# Designing a minibinder against a bacterial GrpB family protein

The binder covers a largely hydrophobic surface formed by several strands and a neighboring helix of a bacterial GrpB family protein, with charged residues around the rim. Its first and third helices make most of the contact.

Target: MKRVGARYFLKRRRGCGTGIGGYVLDIQHIGSTSIPGMPAKPILDIGIAVTDFEEAIRCVPPMEELGYIYKGENGIHRRHYFVKGDPRTHHVHVLEIESQEWRNHLFFRDYLTGNPQAALEYARLKEGLVKRLPADREAYQAGKDGFIREILRKAWPEVGNNA

Starting binder, 78 residues: QSEEELEEYLEEILSSLLEQYNEKYGVDPEFVEEMKEAMERLREEIKELGYNDKFIYQIIMIVAALDFLAEYLQEKNQ

A model of the two together, with the target as the first chain:
Amino acid sequence: MKRVGARYFLKRRRGCGTGIGGYVLDIQHIGSTSIPGMPAKPILDIGIAVTDFEEAIRCVPPMEELGYIYKGENGIHRRHYFVKGDPRTHHVHVLEIESQEWRNHLFFRDYLTGNPQAALEYARLKEGLVKRLPADREAYQAGKDGFIREILRKAWPEVGNNA
Amino acid sequence: QSEEELEEYLEEILSSLLEQYNEKYGVDPEFVEEMKEAMERLREEIKELGYNDKFIYQIIMIVAALDFLAEYLQEKNQ
């Protein structure tokens, strides 16, 4: 078992700043693998809720030293997005705790967990859409976005505008 | 929010994450104990360095836990 990465990071990062305005407030397993019975690739989507998006950029160097690849916002405003593994094992989403995107992830997971018929519909939708990969990732995302928006409208009718 | 409360919260979250991994992938009890020991050593190393940025501390502990789990899962799938 390799445990060397974290020690190496610590030796290089002594004397870090004050930490004013930045805390981790919550960590949640999100995405398809967090929904019981949902077929999914074995990729764990982890949400990390923080107090401040701008201060959270400080996590990029330590994440990179531990083997994550920083993808920037990657299409989601005010998200720090990281990936690790080849093949992929983790997606990490750093989001402000009070952001709608954070609430969207939790509601979507919880709704599908509590609504097996909706979960089955989503599974069937994804199964059909995945056949278009890698050639047409745009169609894959658009198809999922529509379903996700419909689910989110159940909690926030006016927020689902661009879910 | 006291430092003790933040530590308890972090431990709860990490324990929950490990439980979810175990339910999904099956994690050997021996690995769980090795991970807990490694995380405690990391905590002590952070204290020895005088590192007191609470955000970076939390991120380091979280990412180290994810790293242990990712490596474990990769090894089990060999």

All structures and effects of substitutions here are inferred by computation, not measured. Each design is built on, and compared with, the best design so far.

## Helix 2 and the start of helix 3

E45I replaces a helix 2 glutamate that has no steady contact with the target. For this variant, predicted binding deteriorates. No reliable bound arrangement emerges, and the contacts do not explain why.

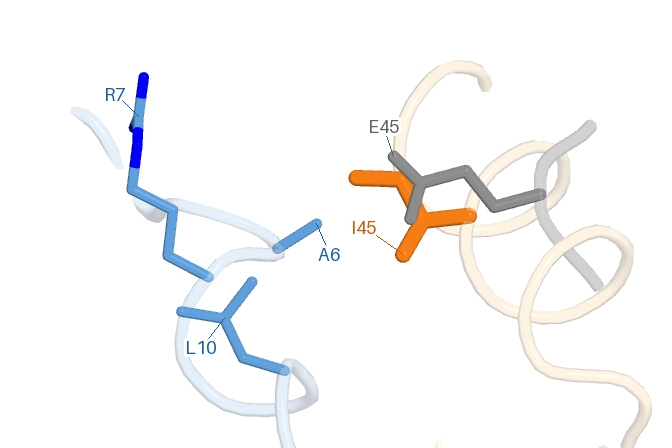
Binder E45I near target A6, R7 and L10, with the old side chain gray, the new one orange and target residues blue. Only one of the repeated predictions is pictured each time, with dashes for its possible hydrogen bonds; the text follows the consensus of the predictions, so the two can differ.

Q58I changes a helix 3 glutamine that rests against target V24 and hydrogen-bonds to its backbone. Introducing it is predicted to lower binding sharply. The binder's placement becomes uncertain, plausibly because isoleucine's side chain cannot make that bond.

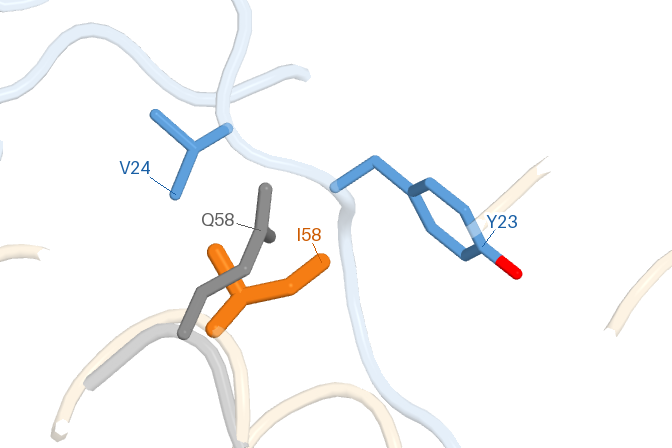
Binder Q58I beside target Y23 and V24.

E34K/D53P alters a noncontacting helix 2 residue and the loop aspartate that forms a salt bridge with target R58. The takeaway is that predicted binding deteriorates badly. The complex is poorly defined. Losing the salt bridge is a likely cause, though E34K may contribute.

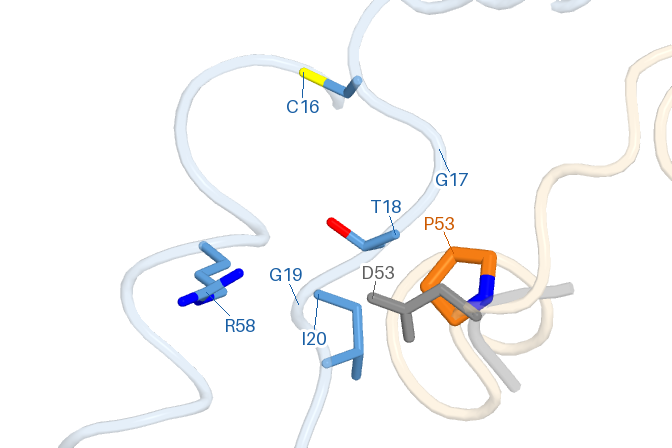
Binder D53P with target R58 and the C16 to I20 stretch.

## Helix 1 and the patch around target V24

Y9F/L42I removes the helix 1 hydroxyl that bonds to the backbone of target L25, and swaps a noncontacting helix 2 leucine. Little effect on affinity is expected. The binder shifts, and its F9 touches target R12, V24 and L25, perhaps offsetting the lost bond. The starting sequence stays.

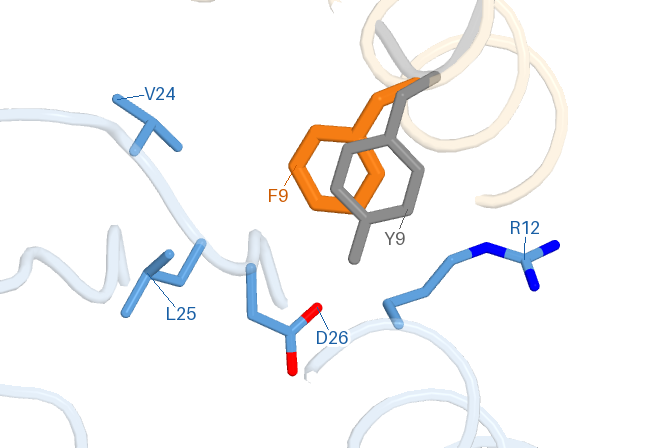
Binder Y9F near target R12, V24 and L25, with the old binder laid onto the new pose.

F55Y/Q58W/A64Y changes three helix 3 residues. Binder F55 nestles among target Y23, V24, V50, A56, R58 and C59, Q58 bonds to target V24, and A64 has no steady partner. This variant is predicted to bind far less favorably than the best design so far. It finds no dependable placement. All three side chains grow, so crowding is plausible, but none can be singled out.

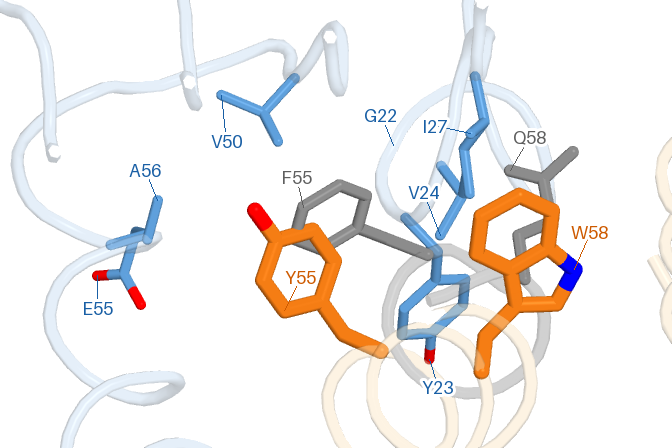
Binder F55Y and Q58W among target Y23, V24, I27 and V50.

L10Y/K54E/F55Y changes the same phenylalanine, along with noncontacting L10 and with K54, which leans on target Y23. Modelled binding deteriorates greatly. Again the complex is unresolved. Both F55Y designs suggest that this mostly nonpolar pocket dislikes a hydroxyl, although neither isolates it.

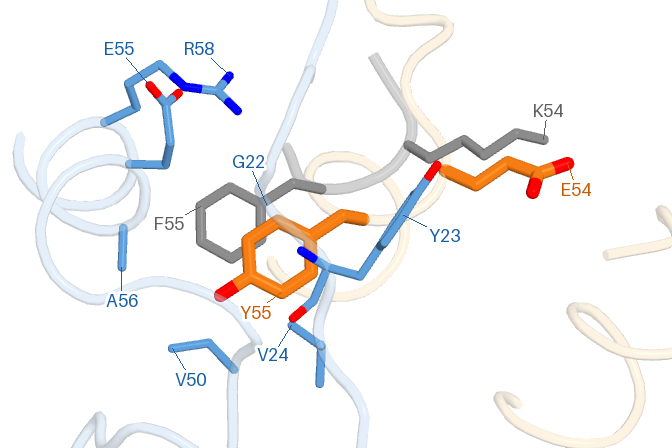
Binder F55Y and K54E near target Y23, V24 and R58, with the variant laid onto the earlier design's pose.

Q1M/Y9F pairs a change at the noncontacting N-terminus with removal of the hydroxyl that bonds to target L25. Introducing it raises predicted binding, and both substitutions carry forward. Binder F9 stays against L25, M1 has no steady partner, and binder Q74 gains a bond to the backbone of target P42. The hydroxyl looks dispensable, but the credit cannot be divided.

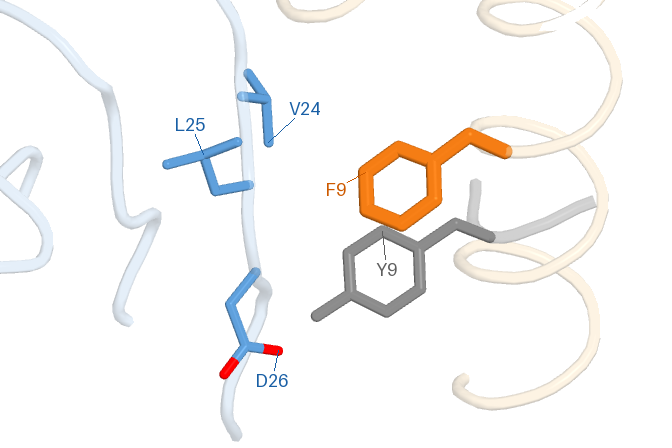
Binder Y9F beside target V24, L25 and D26.

## Around target H29, Y68 and H90

Y21I/K24R/V63G changes two helix 1 residues and one in helix 3. Y21 touches target L44, K24 grazes target T33 and S34, and V63 meets target M63, L66 and Y68. Here predicted binding improves greatly, and all three carry forward. Binder I21 contacts target H29, R24 bonds to the backbone of target T33 and lies against P36, and the G63 backbone bonds to target Y68. Smaller side chains may let the helices settle closer while arginine reaches the loop, though their shares are unknown.

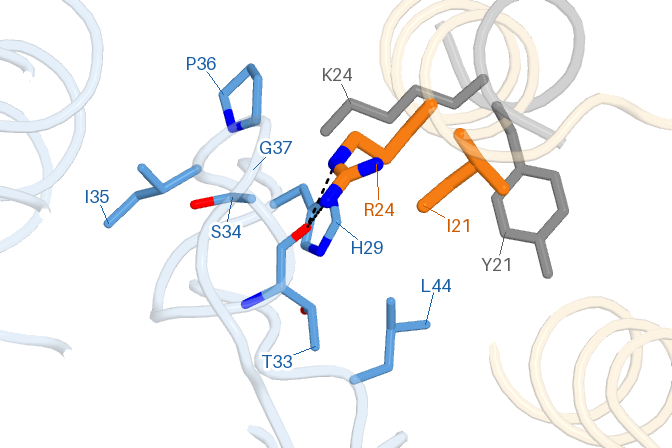
Binder K24R and Y21I near target H29, T33, P36 and L44.

D67P replaces a helix 3 aspartate that hydrogen-bonds to target Y68 and pairs with target K84. Essentially no effect on affinity is expected. Proline touches target K84 and H90, and binder L17 and I62 gain contacts, possibly compensating for the lost polar bonds. D67 stays.

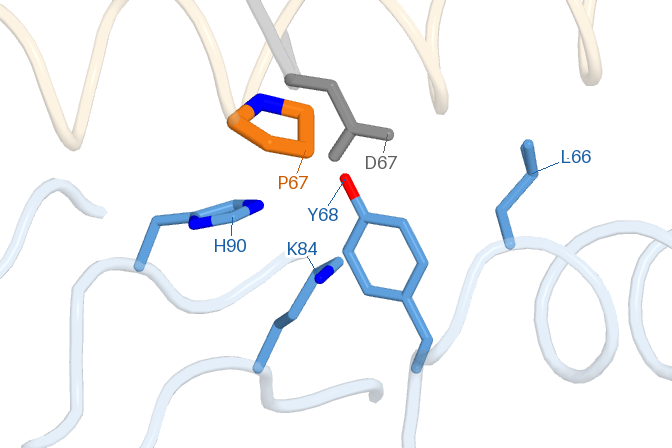
Binder D67P among target L66, Y68, K84 and H90.

L6A/I21V/L69M shortens L6, which touches target Y23, and I21, which touches target H29, and also replaces noncontacting L69. This variant is predicted to bind less favorably than the best design so far. Binder A6 loses contact, V21 only brushes target H29 and L44, and M69 skims target L44. Thinner packing is a reasonable explanation.

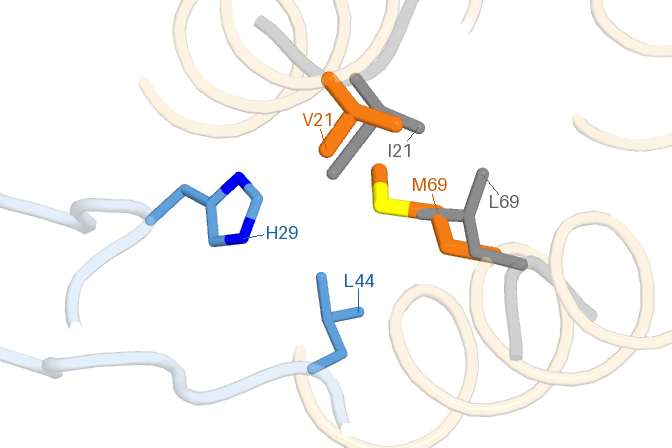
Binder I21V and L69M near target H29 and L44.

## The polar contacts

D53W replaces the binder's salt-bridge partner for target R58. For this variant, computed binding deteriorates severely. Tryptophan instead meets target F9, R13, C16 and T18 and bonds to the C16 backbone. These contacts apparently cannot replace the charge pair, consistent with the D53P design.

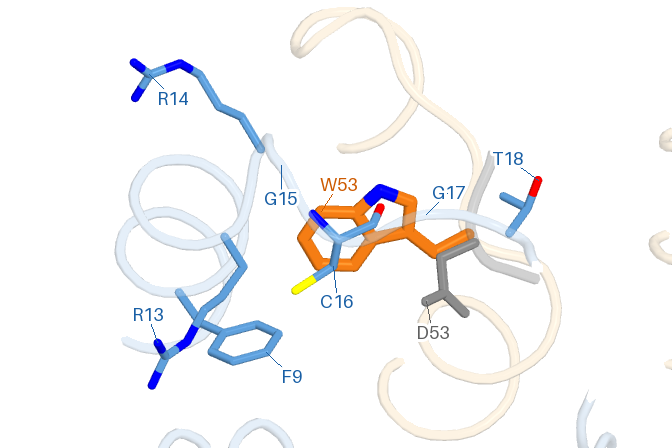
Binder D53W near target F9, R13, C16 and T18.

R24Q shortens the arginine that bonds to the backbone of target T33 and touches P36. Introducing it is expected to lower binding. Glutamine contacts target S34 and P36 but loses the bond, suggesting that arginine's reach and hydrogen-bond donors matter.

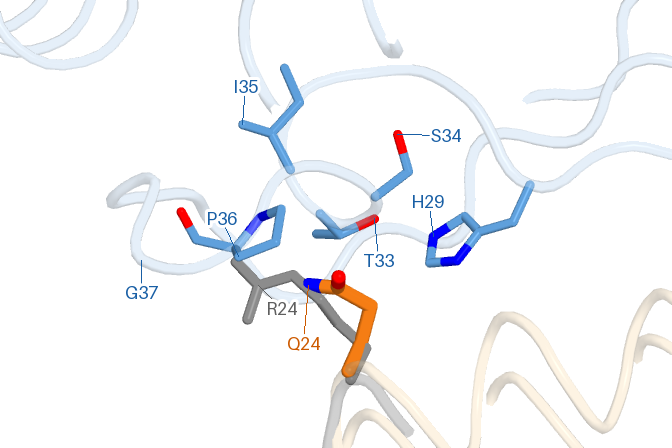
Binder R24Q beside target T33, S34 and P36.

R41K/Q58R changes a noncontacting helix 2 arginine and the glutamine bonded to target V24. The upshot is that predicted binding falls steeply. Binder R58 still touches V24 but makes no backbone bond, and binder K54 loses target Y23. R41K is not separated out, but every Q58 replacement is consistent with that bond being important.

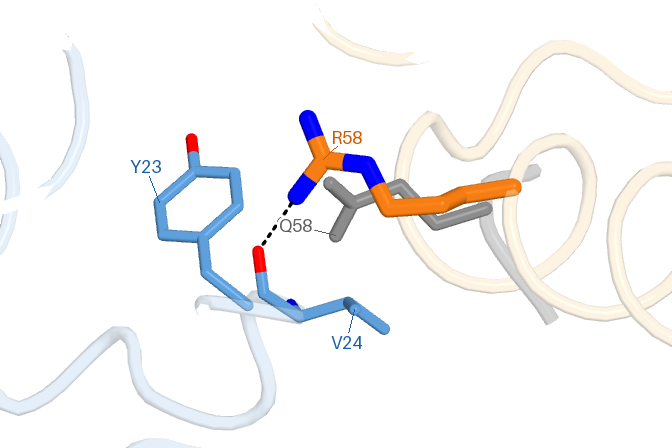
Binder Q58R beside target Y23 and V24.

## Along the target's strands

A70K lengthens a helix 3 alanine that touches target H90. The expected effect on affinity is negligible. Lysine bonds to the backbone of target P42 and contacts T89 and H90, while binder Q74 loses target T89. The exchange may cancel out, and A70 stays.

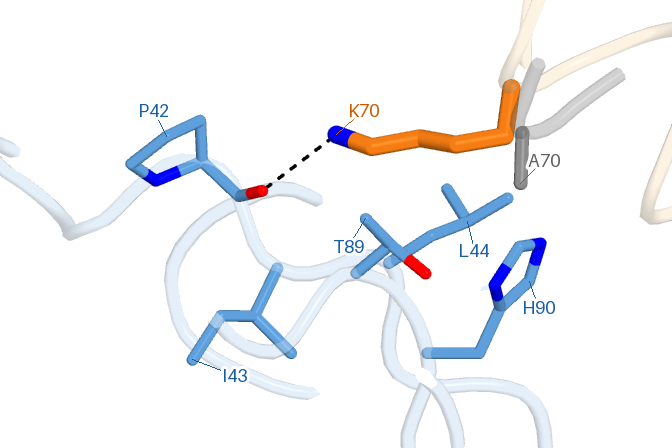
Binder A70K among target P42, T89 and H90.

I13L reshapes a helix 1 side chain that touches target I27. This variant is predicted to bind more favorably than the best design so far, and it is kept. Leucine reaches target V24, D26 and I27, and binder D67 regains a hydrogen bond to target H90. Branching farther from the backbone probably fits this surface better, and leucine also favors helices.

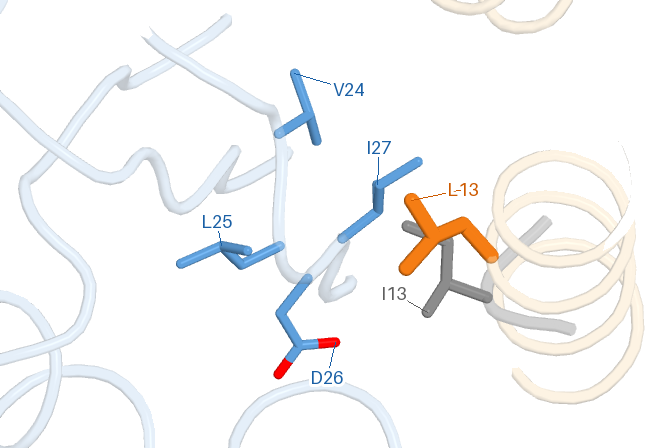
Binder I13L against target V24, D26 and I27.

## What this target wants

The best design overall carries Q1M/Y9F/I13L/Y21I/K24R/V63G. It is predicted to bind far better than the start, with a confidently modelled interface.

Final binder: MSEEELEEFLEELLSSLLEQINERYGVDPEFVEEMKEAMERLREEIKELGYNDKFIYQIIMIGAALDFLAEYLQEKNQ

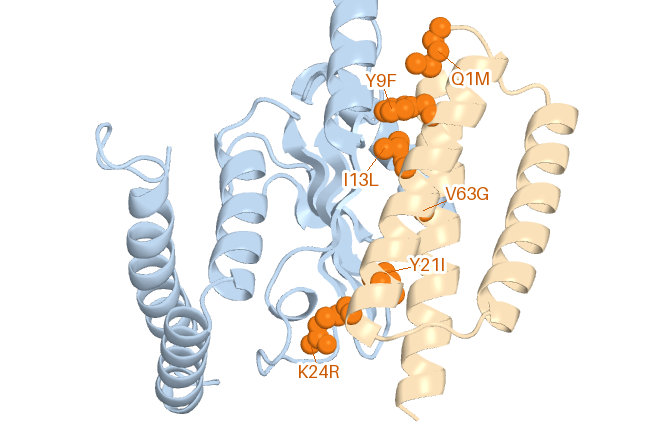
The final complex, with the target pale blue, the binder pale orange and side chains that differ from the start as orange spheres.

The predictions favor a hydrophobic center, with binder F55 in the pocket by target V24 and V50, L13 and I62 against target V24 and I27, and I59 against target C59 and M63. Around it they favor three polar anchors: binder D53 paired with target R58, Q58 bonded to the target V24 backbone, and R24 bonded to the target T33 backbone.

Phenylalanine at binder position 9, isoleucine at 21 and glycine at 63 also suit the models, though each arrived with other substitutions. Positions 67 and 70 appear more tolerant.

The predictions argue against replacing the anchors, even with residues that add contacts, and more tentatively against a hydroxyl at binder position 55 or trimming positions 6 and 21 together. E45I shows that even a residue without target contacts can matter to predicted binding.